A Helical Minibinder Against a Viral Helix-Turn-Helix Protein

The starting design was a 90-residue minibinder that laid two helices against a helix-turn-helix DNA binding domain protein from Stormageddonvirus.

Target sequence: MTTTTEPKKPPRFATGALVAHNLRRLRTETGMSQKDFSDLCHASGLAWSPARMSNAETNAVPVNAIHELVALRDLLSKLLDRHVSLDEFFEPVPDGEPDLA

Starting design: MSPEERRERRRRQLLRNLRVASRAKREAYRRLEGAEALLQLIRDQIAEQGSNEELDELEREAEQDVAEKRSAYEAGMALVARIKEALRQV

Co-folded model of the target and the binder:
Amino acid sequence: MTTTTEPKKPPRFATGALVAHNLRRLRTETGMSQKDFSDLCHASGLAWSPARMSNAETNAVPVNAIHELVALRDLLSKLLDRHVSLDEFFEPVPDGEPDLA
Amino acid sequence: MSPEERRERRRRQLLRNLRVASRAKREAYRRLEGAEALLQLIRDQIAEQGSNEELDELEREAEQDVAEKRSAYEAGMALVARIKEALRQV
Repeated sequence: MTTTTEPKKPPRFATGALVAHNLRRLRTETGMSQKDFSDLCHASGLAWSPARMSNAETNAVPVNAIHELVALRDLLSKLLDRHVSLDEFFEPVPDGEPDLA
Repeated sequence: MSPEERRERRRRQLLRNLRVASRAKREAYRRLEGAEALLQLIRDQIAEQGSNEELDELEREAEQDVAEKRSAYEAGMALVARIKEALRQV
């Protein structure tokens, strides 16, 4: 982020950080480790390695394809036995929680 | 919540995870079967008509697809095994 008097649009990491944080939160609710969840994704046709899962949850490689978000949402809904909307990936991060890095 | 209630919630979550993972593993196996069938069709055509550059490329692509589908199936098998082990420990 270069210094400007007024940002013209949100930084990429601010938006991706919300998705990364909420993906980690939802995965953690399932009780599955990153490896377990990546294996589920892989078996389900989303070829994510554990490294790709970790990079998504730290925002090092953001989730930037809608079909990936839809696939993740569908798996999470089944695992949590409730409807997970795509909006949950964009829930605000509560104050006091560390930024994903 | 009591310790017994926490254990029961954990067990129910693991059973849901097992159900979802088992279905994903079975579907991965079916995709592997399809990829193997396609590869065999390409190899049968090469055996019947001889190889050429297009058929060689299709074979390479199909071989890669089989490898990817096998890896997905193996991930599903490993996950199911780990969930079953976690259930034994509840």

Every structure and outcome here came from computation, and none was measured in an experiment.

On binder helix 1, Q13, R16 and N17 hydrogen-bonded to the target backbone at T30 or L79, while V20 rested against target L40, K78 and L79. Farther along, binder A24 and R31 met target A43. On helix 2, A72 and A75 lay against target H42, the binder's own L79 nestled among target M32, D36, D39 and L40, and R82 formed salt bridges with target D36 and D39. Each mutant was made from the best binder so far, called the parent.

With E27->Q + K84->E adopted, the binder was predicted to bind far more loosely. Neither E27 on helix 1 nor K84 on helix 2 had steadily touched the target, yet the mutant could not be placed with confidence. The contacts did not explain the loss, and the parent was kept.

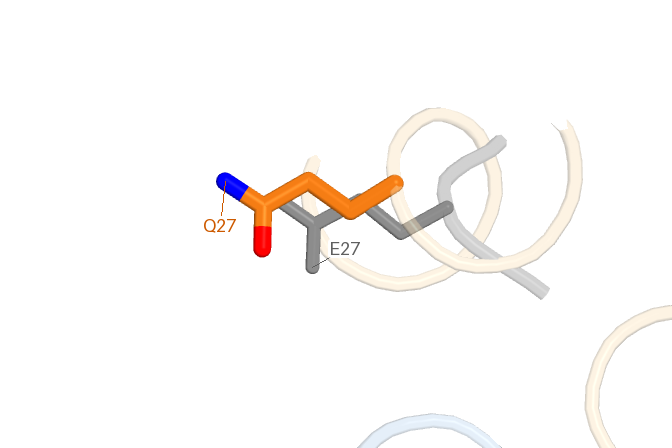
The binder's E27->Q site, with the old side chain gray and the new one orange; target residues, blue in close-ups, are too distant to appear. Throughout, dashed lines are the polar contacts of just the one model drawn; the discussion ignores those that don't recur across predictions.

For the binder carrying V20->L + A78->G, modelled association was strongly disfavored relative to the parent. V20 had fitted against target L40, K78 and L79, whereas A78 on helix 2 had no lasting contact. No reliable pose emerged. Leucine may have fitted poorly, or glycine may have loosened the helix, and the pair was dropped.

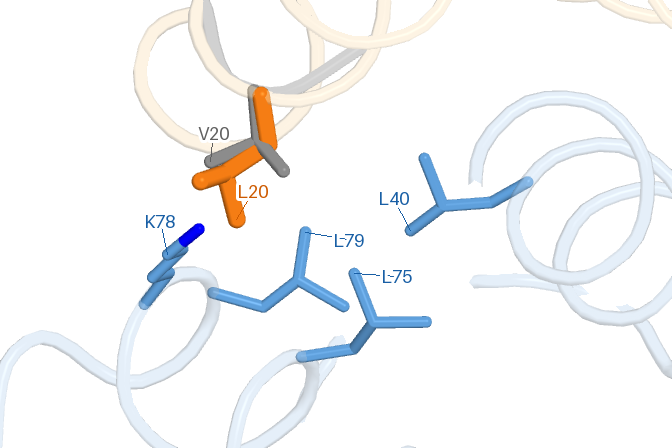
V20->L, with the mutant overlaid on the parent's pose beside target L40, L75, K78 and L79.

The next mutant introduced N17->Q + I42->T, and the predicted outcome was an improvement. Glutamine, an amide one methylene longer than asparagine, kept the hydrogen bond to the backbone of target T30 and the packing against M32 and L79. Binder Q13 and R16 lost their hydrogen bonds to the backbone of target L79, and R16 now leaned on that residue instead. Binder position 42 stayed out of the interface. Neither edit could be credited alone, and both were carried forward.

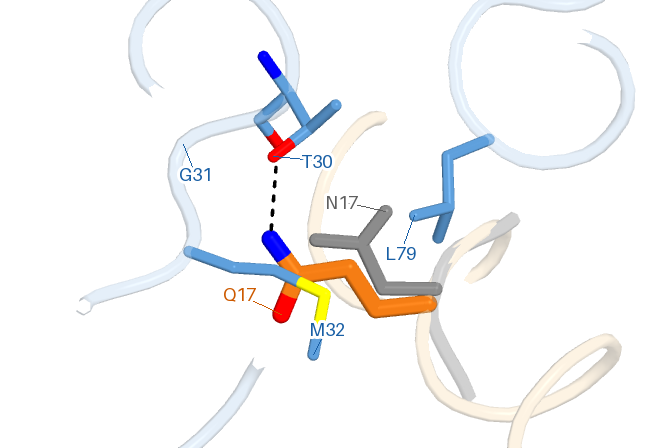
N17->Q beside target T30, G31, M32 and L79.

In the presence of E36->Q + K84->E, computed binding appeared enhanced. Neither position, on helices 1 and 2 respectively, held the target before or after, so the contacts offered no explanation. K84->E had also been in the first mutant, which cast suspicion on E27->Q there, although the parents differed. This mutant became the parent.

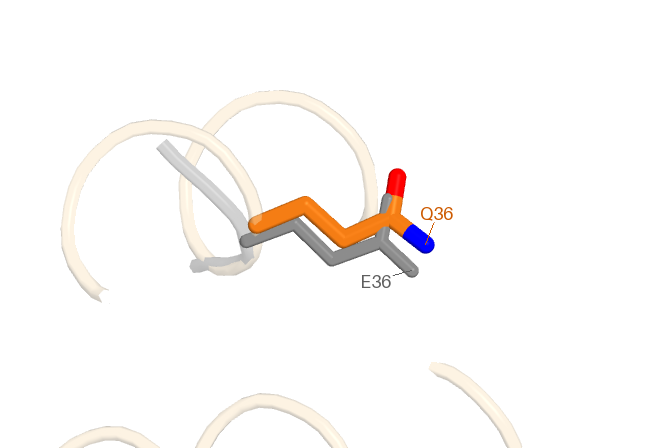
The binder's E36->Q site, with no target residue near enough to draw.

With R16->L + S71->T present, the binder's hold was expected to loosen. Leucine still met target L79 but lost arginine's contact with D81, suggesting that a long, positive side chain suited this acidic spot. On helix 2, threonine turned a glancing contact with target H42 into packing, and binder A28 settled against target A43. These gains evidently did not compensate, and the parent stayed.

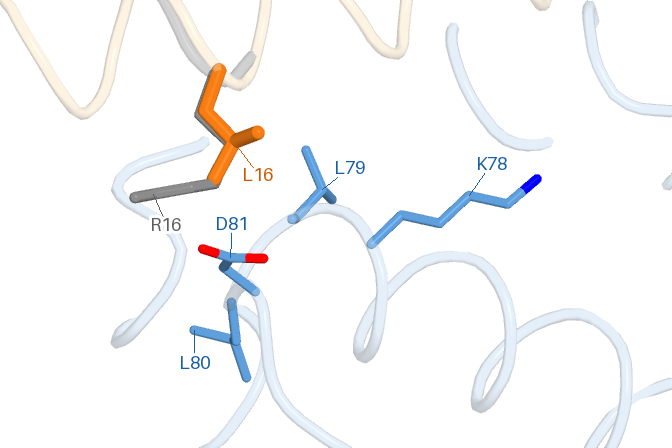
R16->L beside target K78, L79, L80 and D81.

For the S71->T + A75->G mutant, expected binding was far weaker than the parent's. T71 again lay against target H42, and binder E68 gained a hydrogen bond to it. However, A75 had pressed against target D39 and H42, and glycine only grazed D39. Losing alanine's methyl group plausibly cost both packing and helix stability, though that edit was not tested alone. Neither edit was kept.

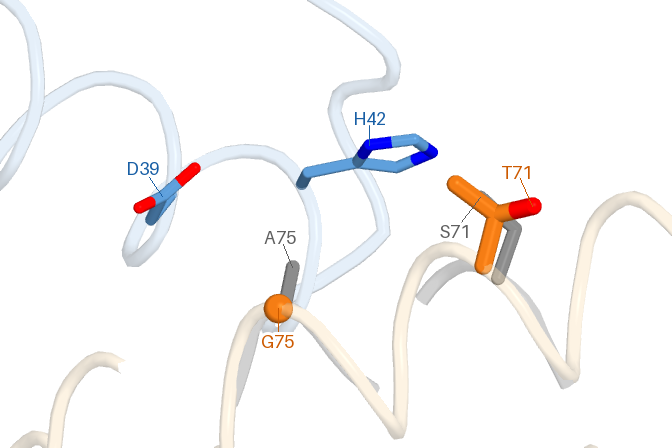
S71->T + A75->G beside target D39 and H42.

Once A75->H + R82->L was introduced, the binder was modelled as binding far more loosely. It took a different pose, with neither new residue steadily engaged. Leucine could not replace arginine's salt bridges to target D36 and D39, and histidine may have been too bulky for alanine's place against D39 and H42. The parent was retained.

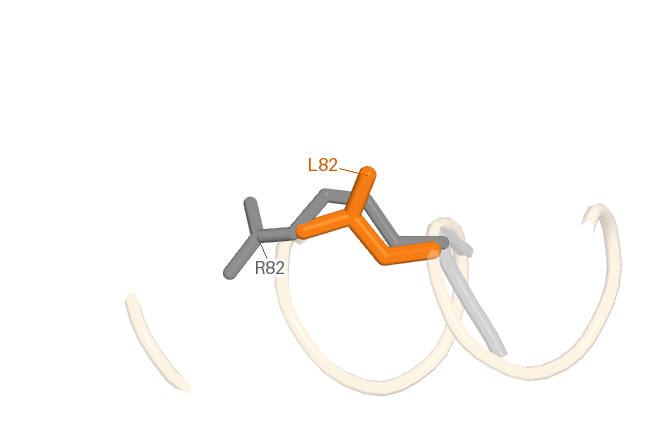
R82->L, with the parent overlaid on the mutant's pose and no target residue within drawing range.

For the binder carrying R16->S + R82->Q, predicted association was heavily disfavored. The arginines had reached target L79 and D81 from helix 1, and D36 and D39 from helix 2. Their shorter, neutral replacements found no stable partners, and the pose changed. Removing positive charge opposite both acidic sites was a likely cause, and the mutant was discarded.

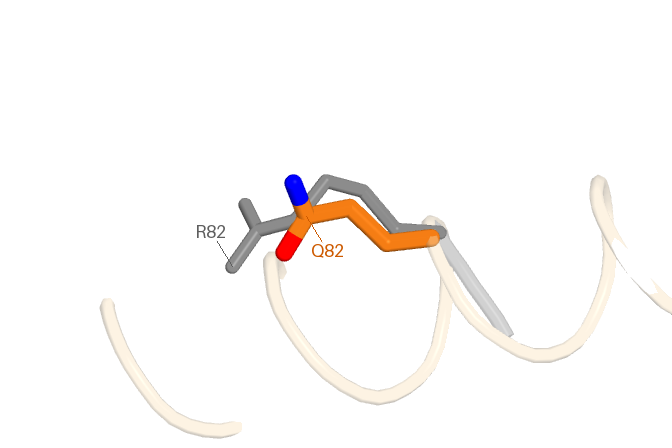
R82->Q, with the parent superimposed on the mutant's pose and no target residue close enough to show.

The edits A21->D + G76->W came next, and the computed result was a steep decline. A21 on helix 1 had just brushed target L40, and G76 on helix 2 had brushed A43. The binder now sat differently, with neither position in steady contact. A charge beside leucine, or a large ring where glycine had been, may have kept the surfaces from closing. The parent stood.

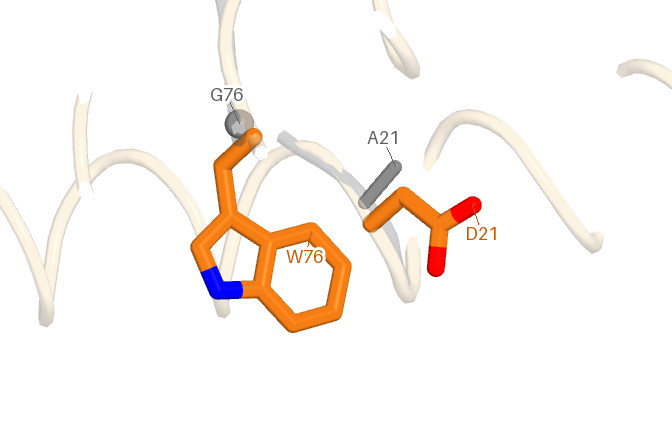
A21->D + G76->W, with the parent laid onto the mutant's pose and no target residue in drawing range.

In the presence of Q13->N + R82->Y, predicted binding appeared greatly diminished. In the parent, Q13 hydrogen-bonded to the backbone of target E29 and T30, and R82 paired with D36 and D39. These contacts vanished in an altered pose, and the edits were dropped. Asparagine may have been too short, but every replacement of R82 had now accompanied a changed pose, suggesting that its charge helped orient the binder.

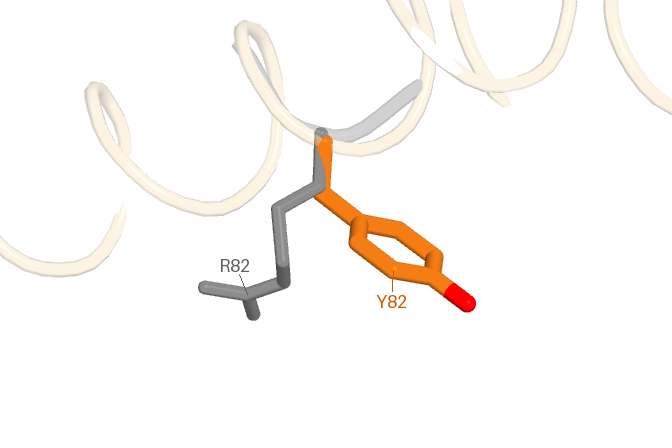
R82->Y, with the parent overlaid on the mutant's pose and no target residue near enough to appear.

With R16->K + A28->L in place, the binder's hold was predicted to loosen sharply. R16 had lain against target L79 and D81, and A28 on helix 1 had skimmed A43, but the mutant had no dependable pose. Lysine preserved the charge, so arginine's shape may have mattered, or leucine may have fitted badly. The parent was unchanged.

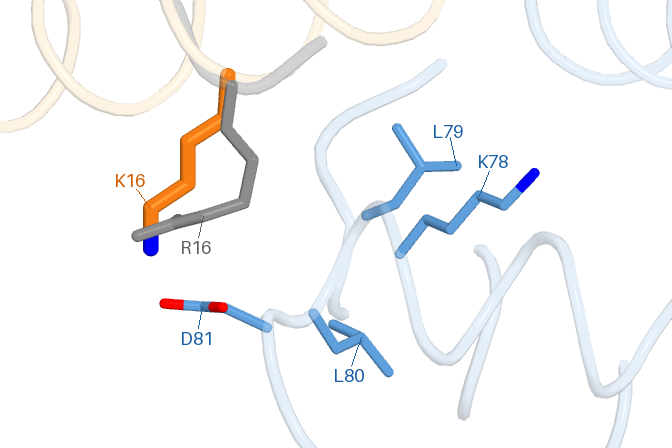
R16->K beside target K78, L79, L80 and D81.

For the L38->H + A78->G mutant, expected binding was far stronger than the parent's. Neither position 38 on helix 1 nor 78 on helix 2 made steady target contact before or after, but binder A28 now packed against target A43. A subtle adjustment of the helices was possible, though the contacts hardly explained so large a gain. A78->G was evidently tolerable here, making V20->L the likelier source of the second mutant's loss. Both edits passed into the new parent.

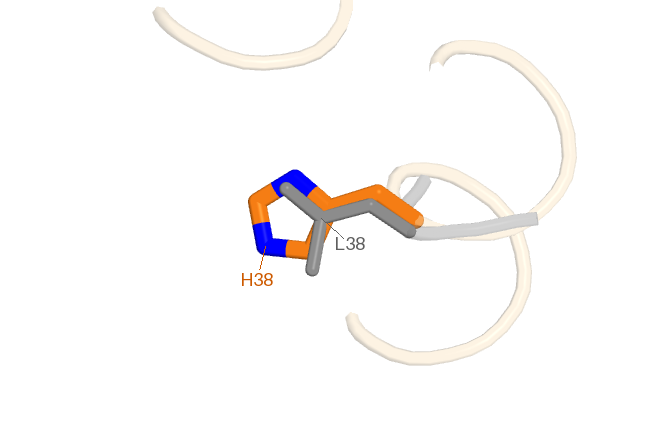
The binder's L38->H site, with no target residue close enough to draw.

Once A28->F + A72->G was introduced, the binder was predicted to bind about as before. Phenylalanine kept the contact with target A43, so bulk alone seemed no obstacle at position 28. Glycine only grazed target H42 and A43, where alanine had rested on H42, and binder R31 lost its hydrogen bond to the A43 backbone. With no clear gain, the parent stayed.

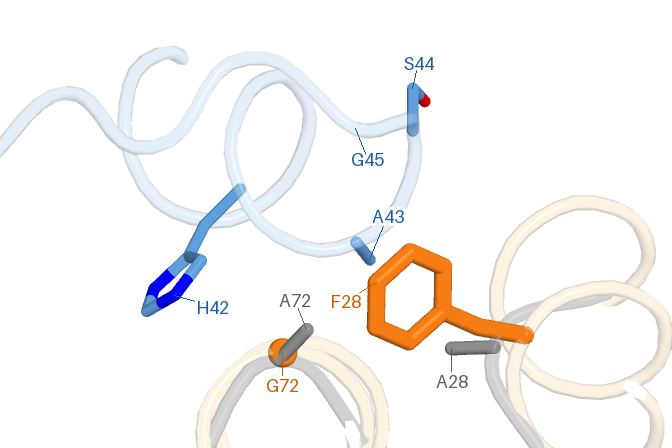
A28->F + A72->G beside target H42, A43, S44 and G45.

For the binder carrying R16->Q + V20->A, computed association was disfavored relative to the parent. Glutamine scarcely reached arginine's partners, target L79 and D81. Alanine kept valine's contact with target L79 but lost L40 and K78. Both shorter side chains thinned the same patch, so either could have contributed, and neither was kept.

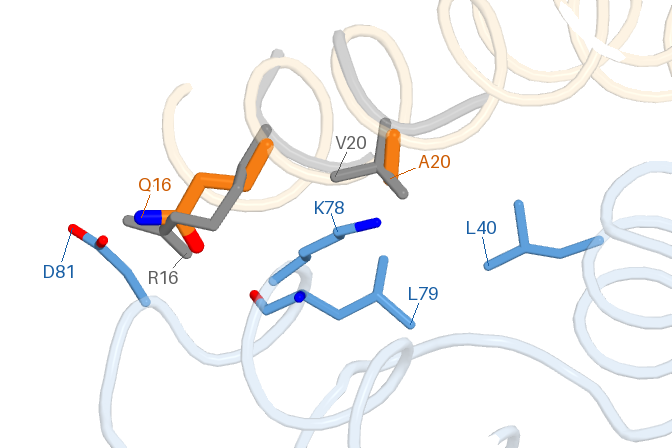
R16->Q + V20->A beside target L40, K78, L79 and D81.

Another mutant combined R10->H + L79->N, and the predicted outcome was a large decline. R10 on helix 1 had merely brushed target G31, whereas binder L79 had sat among target M32, D36, D39 and L40. The mutant could not be placed reliably and was set aside. A polar amide facing methionine and leucine was the more plausible cause.

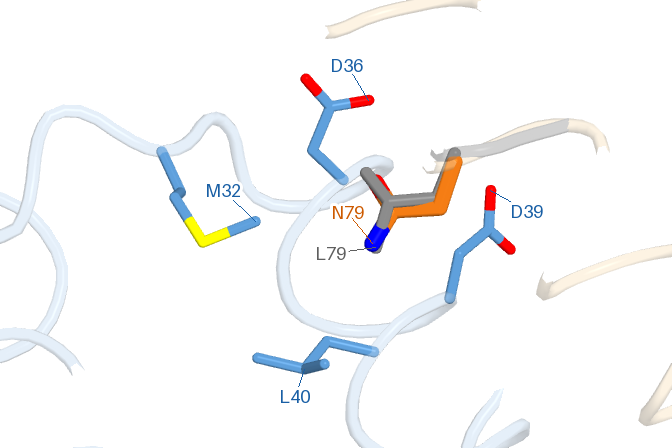
Binder L79->N, with the mutant overlaid on the parent's pose beside target M32, D36, D39 and L40.

In the presence of V20->F + A24->Y, modelled binding appeared essentially unaffected. Phenylalanine kept only target K78 among valine's partners, while tyrosine extended beyond alanine's contact with target A43 to L40, S44 and L75. Binder R16 gained a hydrogen bond to the backbone of target K78 and a salt bridge with D81. Gains and losses may have cancelled, and the parent was retained.

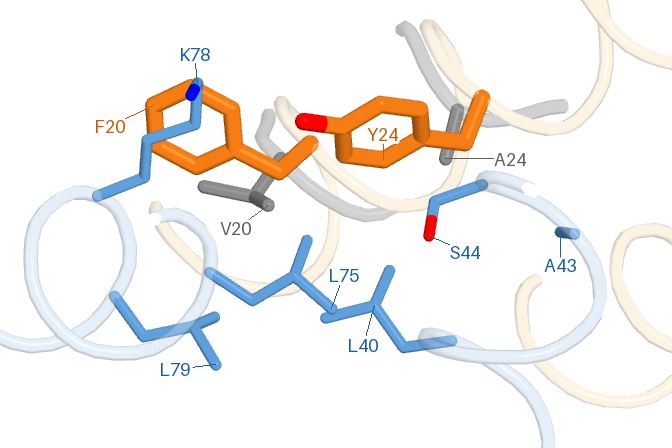
V20->F + A24->Y beside target L40, A43, S44, L75, K78 and L79.

The best design overall carried N17->Q + E36->Q + L38->H + I42->T + A78->G + K84->E. It had a confidently modelled interface and was predicted to bind far better than the start.

Final design: MSPEERRERRRRQLLRQLRVASRAKREAYRRLEGAQAHLQLTRDQIAEQGSNEELDELEREAEQDVAEKRSAYEAGMGLVARIEEALRQV

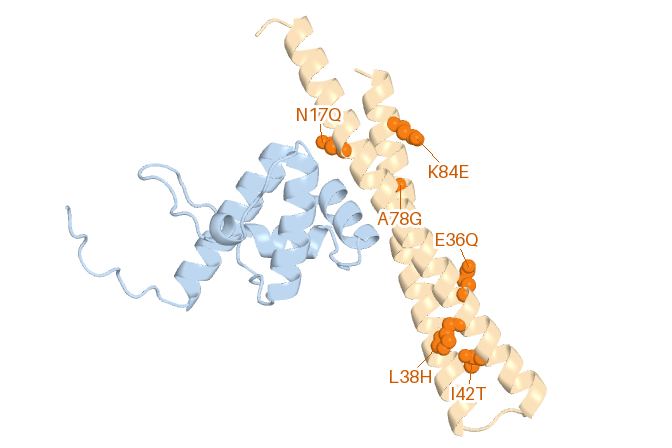
The final complex, with the target pale blue, the binder pale orange and side chains that differ from the start as orange spheres.

The predictions favored a binder that covered the target's hydrophobic M32, L40 and L79, using leucine at binder position 79 and valine at 20. Around this core they favored arginine at 82 facing target D36 and D39, arginine at 16 beside target D81, and glutamines at 13 and 17 reaching the backbone of target T30. Alanine suited binder position 75, close against target D39 and H42. Binder positions 20, 24 and 28 accepted aromatic rings in the pairs tried, without a clear gain.

The edits to avoid, all judged in pairs, were replacing binder R16 or R82, making position 79 polar, shrinking or enlarging A75, and putting charge at 21 or bulk at 76. Apart from N17->Q, every retained edit lay outside the steady interface, so the predictions favored preserving the contact chemistry while varying the helical framework around it.